The starting design is a nanobody modelled against a mostly helical surface of a PF05258 family protein from Leptospira borgpetersenii. All structures and binding outcomes here are computed, not measured.

Target: MKEDLIPSKKIETSEFNVILSQMGITEDNLRERIFVHTLRNRWKEIVGPVFASHSEIDSIRSNRLRILVSHNAYKQELLFLQNRIIRESVRFVGKGIVRSIEISIGKLTTFYSPVLPETKEKKA

Starting nanobody: EVQLVESGGGLVQAGGSLRLSCAASGFTIDNDLMTWYRQAPGKEREWVAAIISDGITGYADSVKGRFTISRDNSKNTVYLQMNSLKPEDTAVYYCNVYRLIGGGFVPRYWGQGTQVTVSS

Here is the predicted structure of the unmutated complex.
Amino acid sequence: MKEDLIPSKKIETSEFNVILSQMGITEDNLRERIFVHTLRNRWKEIVGPVFASHSEIDSIRSNRLRILVSHNAYKQELLFLQNRIIRESVRFVGKGIVRSIEISIGKLTTFYSPVLPETKEKKA
Amino acid sequence: EVQLVESGGGLVQAGGSLRLSCAASGFTIDNDLMTWYRQAPGKEREWVAAIISDGITGYADSVKGRFTISRDNSKNTVYLQMNSLKPEDTAVYYCNVYRLIGGGFVPRYWGQGTQVTVSS
């Protein structure tokens, strides 16, 4: 089914490559940014409010969703949620985009100074 | 039904400014590559500017430093601020959305365009 204009293959490729070059990104990077943005907007829904406040999506690379957590305690618990995260991601970005997760520890964009391990709050 | 409606075009003297708007309906601009193109009489349509949801922008060399693309998600609208306009900027300006379909980006929807005329 066609929901869009069918562009000339030659013209589309030429113009699109110029756009990417002037944006300073590759097509894969553009694809990654769109998927990451989509999942970030739904992150609280995917992992619940507690994990969303202590984690953030960093990137998608080679079908791996890279997640940054504020403390090591959250890393192990988010790994337990891997299959849920993958299933929920299909609803928002489609099948095959996220096939596994990768978790690193570090400072969150909205988290300036982690002083102590944060208290865990779990949804049932 | 998806629609893109451009507005804000007009007649302006060289050195002047205009702000174009592209109002989207039938989809949210939140997750797409939004672009501006222009076409002058007797010339091929050319890309002008692009923006994606996380704020990355790009511009054609001919407008860099003079034009600024921006968006307002609350109004589902993309803007093109055009400053220091030159007669060669005279064209019909079109808003376009690229969508990711089947793993490829396609320029899926076009507006009807808005005329910008810059007099010397």

Numbering runs sequentially along each chain, not by an antibody scheme. The nanobody's CDR1 loop reaches target His37 and Asn41, CDR2 lies over target Met23, Leu30 and Arg33, and CDR3 covers target Phe16, Arg31 and Phe35. Framework Trp47 rests against target Val18, Ile19 and Gln22. Each mutant makes replacements in the working design, the best nanobody so far.

What does Asp54→Val/Thr57→Ser do, given that Asp54 forms a salt bridge with target Arg33 and Thr57 grazes target Gln22 and Met23? Predicted affinity is about the same, so the starting design stays. Val54 has no lasting contact, and Ser57 sits much as threonine did. The bridge seems dispensable, as charge pairs exposed to water often are.

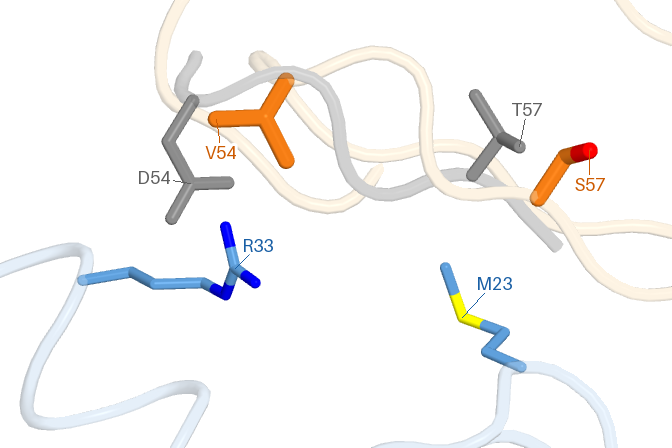
Asp54→Val/Thr57→Ser beside target Met23 and Arg33, with old side chains gray, new ones orange and target residues blue. The close-ups each come from a single predicted structure, whose polar contacts are dashed; the description keeps to bonds found in a majority of the models.

Binder Gly58 skims target Gln22 and Met23, and Tyr59 skims the same glutamine, so how does Gly58→Leu/Tyr59→Phe fare? The modelled interface deteriorates. Leu58 reaches target Met23, but the pose shifts and binder Ile56 loses that methionine, while Phe59 makes no steady contact. A side chain at 58 may displace its neighbours.

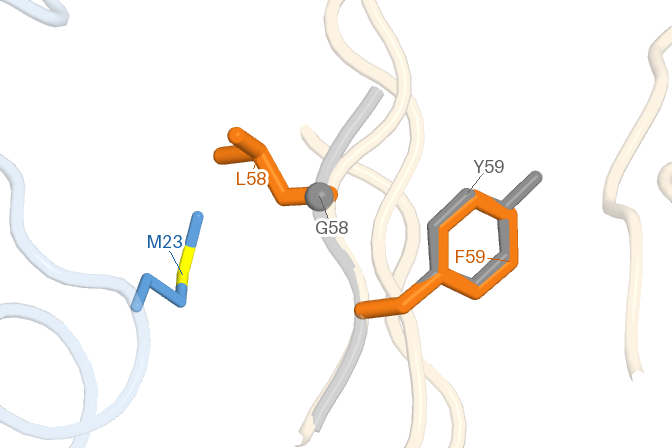
Gly58→Leu/Tyr59→Phe near target Met23, with the old binder laid onto the new pose.

Does Ile51→Leu/Tyr109→Pro matter, when Ile51 only brushes target Met23 and Tyr109 has no steady partner? Predicted affinity hardly moves, and neither replacement is kept. Nearby contacts rearrange, but neither new residue engages the target, which probably explains the tolerance.

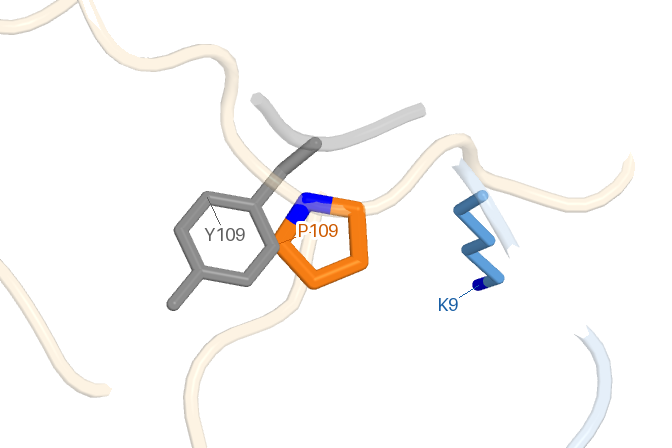
Tyr109→Pro and target Lys9, with the old binder laid onto the new pose.

What about Asp32→Asn/Ile56→Leu, where Asp32 holds no target residue and Ile56 lies against target Met23 and Arg33? The modelled interface improves, and this becomes the working design. Leu56 keeps both partners and adds target Ile25, Asn32 grazes target Ile34, and binder Arg45 gains a salt bridge to target Glu15. Leucine's different branching may suit this hydrophobic patch, though neither replacement is tested alone.

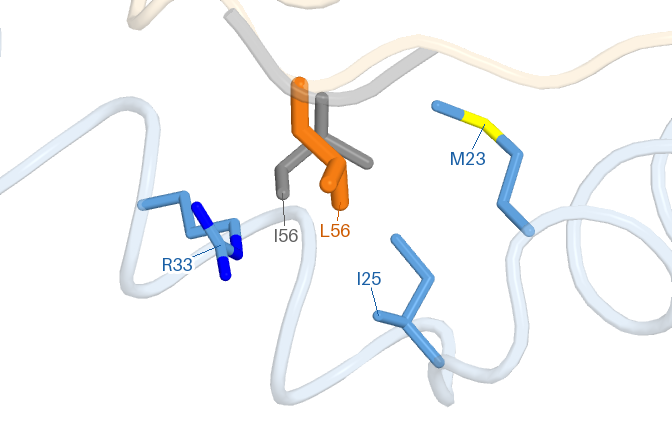
Ile56→Leu among target Met23, Ile25 and Arg33.

Binder Ser53 leans on target His37 and makes a backbone hydrogen bond with it, so what happens when Ser53→Gly removes the side chain? Predicted affinity increases, and Gly53 is carried forward. The backbone bond survives in a shifted pose, where binder Asp30 presses against target His37 and binder Leu33 regains target Met23. Glycine's small size and flexibility probably let the loop settle better against the helix.

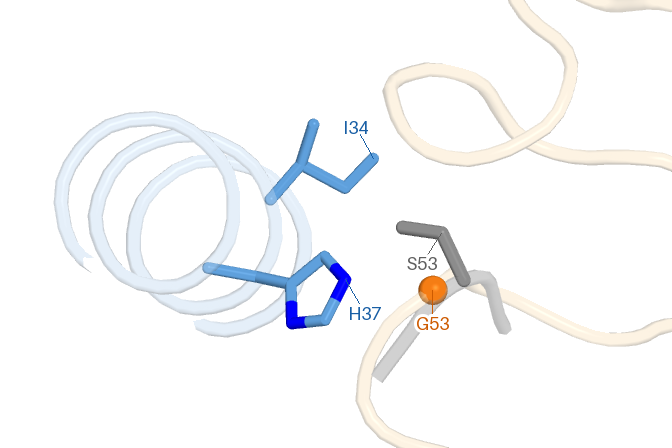
Ser53→Gly next to target Ile34 and His37.

How does Asn31→Tyr/Leu100→Tyr do, with Asn31 hydrogen-bonded to target Thr38 and Leu100 nestled against target Arg31, Ile34 and Phe35? It is predicted to destabilize the complex. Tyr31 trades its hydrogen bond for one to target Arg42, and Tyr100 trades target Ile34 for Ile97. The pose moves, suggesting that one or both rings are too bulky.

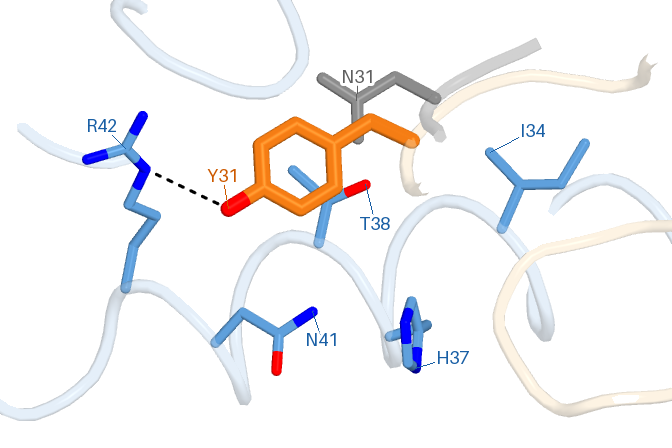
Asn31→Tyr with target Thr38, Asn41 and Arg42.

Binder Ile52 touches target Met23, Leu30, Arg33 and Ile34, while binder Arg108 pairs with target Glu15. What follows from Ile52→Val/Arg108→Lys? Predicted affinity is essentially unchanged, and the working design stands. Val52 retains only target Leu30, and Lys108 scarcely reaches target Glu15. The contacts do not explain why these losses cost so little.

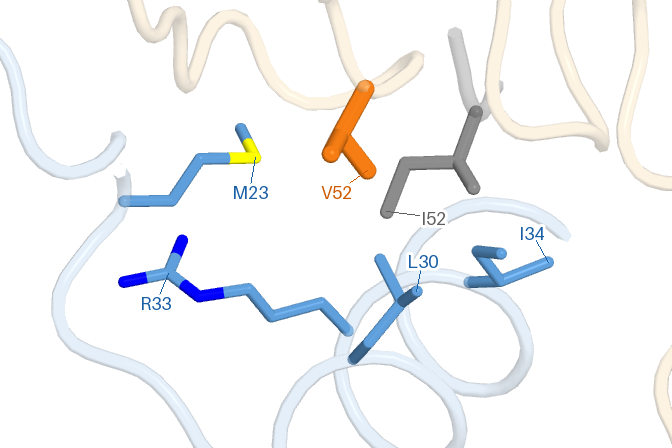
Ile52→Val among target Met23, Leu30, Arg33 and Ile34.

And Asp54→Glu/Arg108→Tyr, which replaces the salt-bridge partners of target Arg33 and Glu15? Predicted affinity is far lower. Both bridges vanish, Tyr108 meets target Pro7, and binder Asp30 loses its hydrogen bonds to target His37 and Asn41. Each bridge has been lost before at little cost, so the shifted pose and disturbed CDR1 are likelier causes.

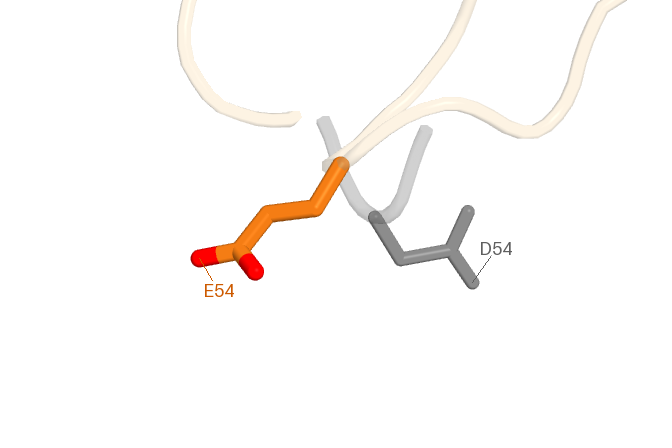
Asp54→Glu, with the old binder laid onto the new pose and no target residue near enough to draw.

What comes of Ile52→Ser/Gly53→Arg, with Ile52 on the patch around target Leu30 and Gly53 bonded through its backbone to target His37? The modelled interface deteriorates severely. The nanobody cannot be placed reliably, so there are no new contacts to read. Losing a hydrophobic side chain, crowding the helix with arginine, or both could be responsible.

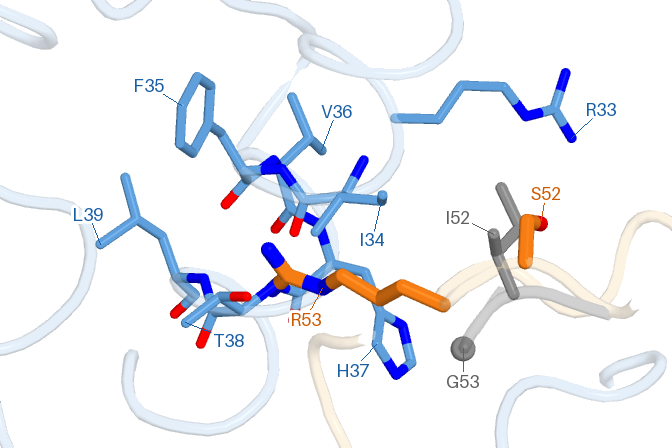
Ile52→Ser/Gly53→Arg laid onto the earlier design's pose, beside target Arg33 through Leu39.

Binder Tyr98 rests on target Phe16 and Ile19, and binder Gly53 still adjoins target His37, so where does Gly53→Asp/Tyr98→Phe lead? Predicted affinity decreases. Phe98 keeps its partners and adds target Ile11. Asp53 hydrogen-bonds to target His37, but binder Asp30 loses that histidine, hinting that the two acids compete for it.

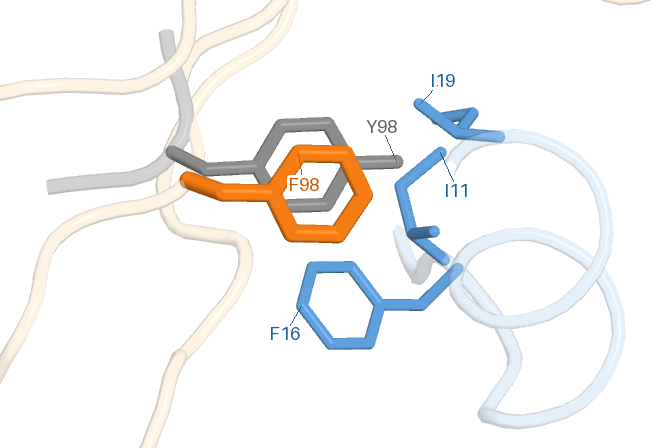
Tyr98→Phe against target Ile11, Phe16 and Ile19.

What if Gly53→Asp/Leu56→Glu changes that glycine along with the leucine covering target Met23, Ile25 and Arg33? This mutant is predicted to destabilize the complex greatly. Glu56 gains a salt bridge to target Arg33 but gives up the hydrophobic contacts. Asp53 presses on target Ile34 and His37, and binder Asp30 loses its hydrogen bonds. A new charge pair apparently cannot repay those losses.

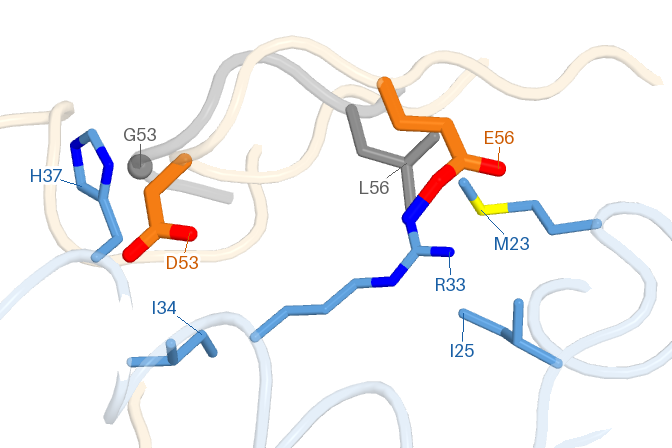
Gly53→Asp/Leu56→Glu with target Met23, Ile25, Arg33, Ile34 and His37.

How does Gly58→Gln behave alone, where glycine makes only glancing contact with target Gln22 and Met23? Predicted affinity is lower. Gln58 lies against both and hydrogen-bonds to the backbone of target Gln22, yet binder Leu33, Trp47 and Ile52 lose hydrophobic contacts as the pose shifts. As with leucine here, a local gain seems to compromise the wider fit.

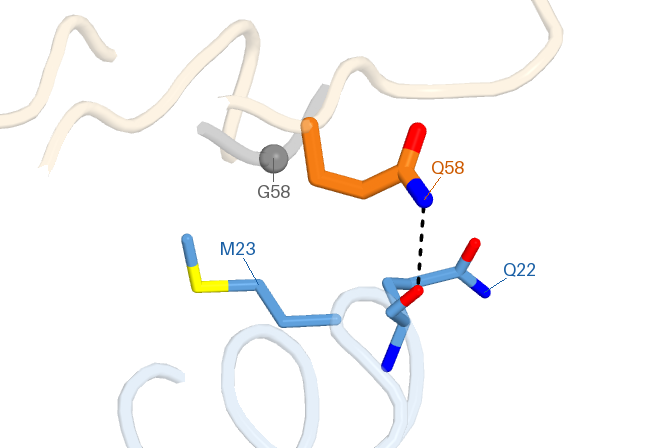
Gly58→Gln beside target Gln22 and Met23.

Binder Gly103 now lightly brushes target Arg31 and Phe35, while binder Gly53 holds target His37. What is the effect of Gly53→Asn/Gly103→Arg? The modelled interface deteriorates. Asn53 adds hydrogen bonds to target Thr38 and the backbone of target Ile34, and Arg103 makes only faint contacts. Binder Asp30 again loses its bonds, so the new ones may come at the expense of CDR1.

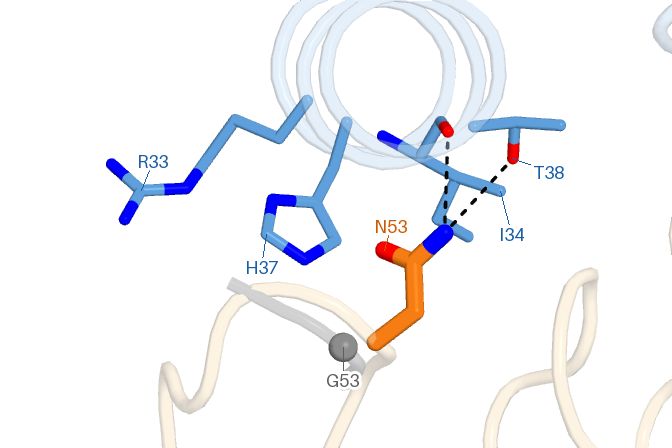
Gly53→Asn with target Arg33, Ile34, His37 and Thr38.

What does Ile51→Asn/Ile52→Lys bring, when Ile51 has no steady partner and Ile52 sits among target Met23, Leu30, Arg33 and Ile34? Predicted affinity decreases sharply, and no dependable pose emerges. Lysine would put a positive charge on a hydrophobic patch beside an arginine. Position 51 usually faces into the nanobody, so asparagine might also unsettle the loop.

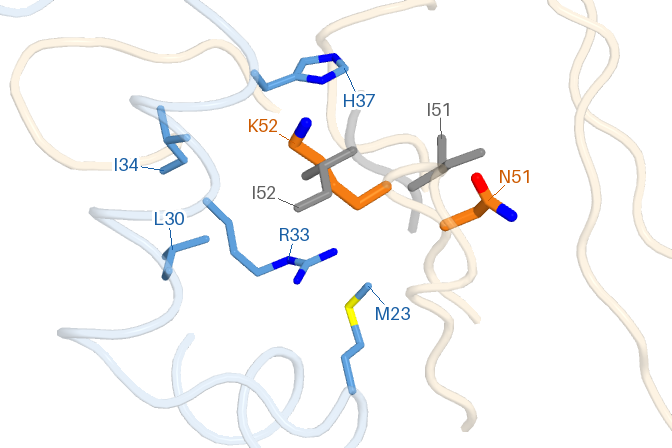
Ile51→Asn/Ile52→Lys near target Met23, Leu30, Arg33 and Ile34.

With binder Asn31 bonded to target Thr38 and binder Gly104 lacking a partner, how does Asn31→Glu/Gly104→Arg turn out? It is predicted to stabilize the complex, and both replacements join the working design. Glu31 stays against target Thr38, hydrogen-bonds to target Asn41 and forms a salt bridge with target Arg42. Arg104 makes no lasting contact, so charge matching at 31 is the likelier explanation, although no mutant isolates it.

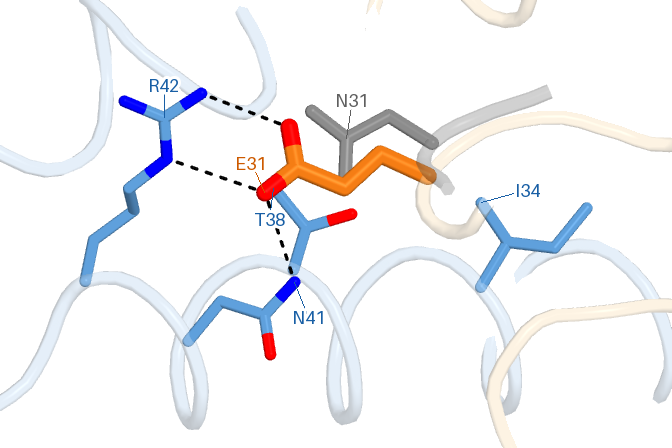
Asn31→Glu with target Ile34, Thr38, Asn41 and Arg42.

In this new setting, what does Gly53→Ser do by restoring the original residue at the backbone bond to target His37? Predicted affinity is much lower. Ser53 keeps the bond and leans on the histidine, but binder Glu31 loses its bond to target Asn41, and binder Leu33 and Ala50 leave target Met23. Even a small side chain here appears to push the nanobody into a poorer pose.

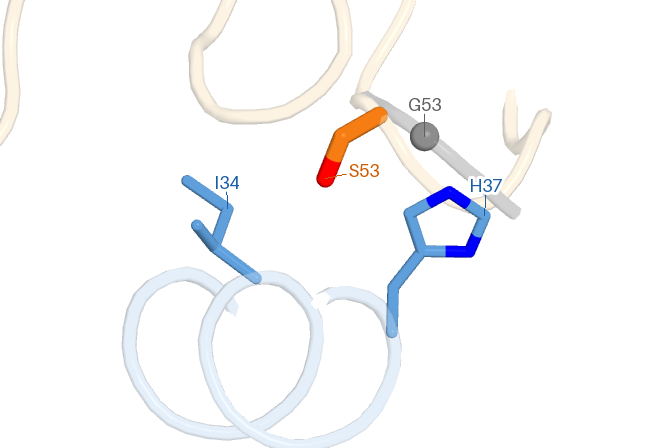
Gly53→Ser beside target Ile34 and His37.

Does Asn96→Val make a difference, at a CDR3 position with no steady target contact? The modelled interface is about as good as before, and the replacement is not kept. Val96 just reaches target Ile11 while binder Tyr98 loses it, plausibly an even trade.

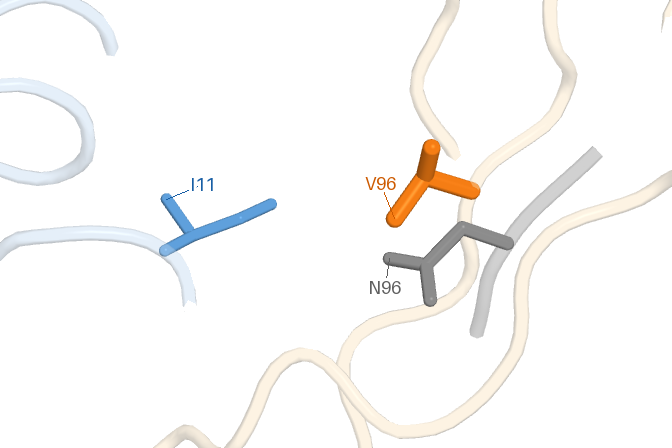
Asn96→Val near target Ile11.

What happens with Thr57→Tyr/Arg108→Leu, where Thr57 grazes target Met23 and Arg108 now lies against target Ile11? The modelled interface deteriorates markedly. Tyr57 gains little, Leu108 moves to target Leu5, binder Asp30 loses its bond to target Asn41, and binder Glu31 loses its salt bridge. Either replacement could drive this shift, though both mutants that remove the positive charge at 108 fare badly.

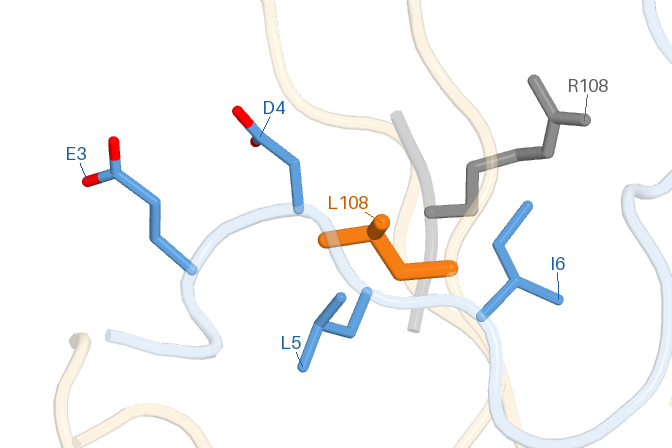
Arg108→Leu near target Glu3, Asp4, Leu5 and Ile6, with the old binder laid onto the new pose.

The best design overall carries Asn31→Glu/Asp32→Asn/Ser53→Gly/Ile56→Leu/Gly104→Arg. Its predicted affinity is far higher than the starting design's, and its interface is modelled with confidence.

Final nanobody: EVQLVESGGGLVQAGGSLRLSCAASGFTIDENLMTWYRQAPGKEREWVAAIIGDGLTGYADSVKGRFTISRDNSKNTVYLQMNSLKPEDTAVYYCNVYRLIGGRFVPRYWGQGTQVTVSS

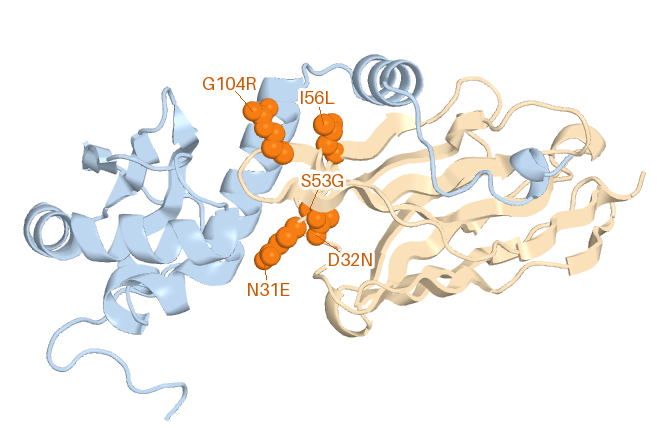
The whole final complex, with the target pale blue, the binder pale orange and side chains that differ from the start as orange spheres.

Against this target, the predictions favor broad hydrophobic coverage. Binder Leu33, Ala50, Ile52 and Leu56 gather around target Met23, with valine tolerated at 52. The binder's aromatic Trp47, Tyr98 and Phe105, together with Leu100, cover the surface that includes target Phe16, Ile19, Ile34 and Phe35. At the polar edge, the predictions favor acidic side chains at binder positions 30 and 31, facing target His37, Asn41 and Arg42.

The clearest preferences, each backed by single replacements, are for glycine at binder positions 53 and 58. Paired replacements argue less firmly against polar or charged residues at 52 and 56, and against losing the positive charge at 108. Above all, the predictions disfavor side chains that win a local contact while pulling CDR1 from its hydrogen bonds or lifting the nanobody's hydrophobic residues off target Met23.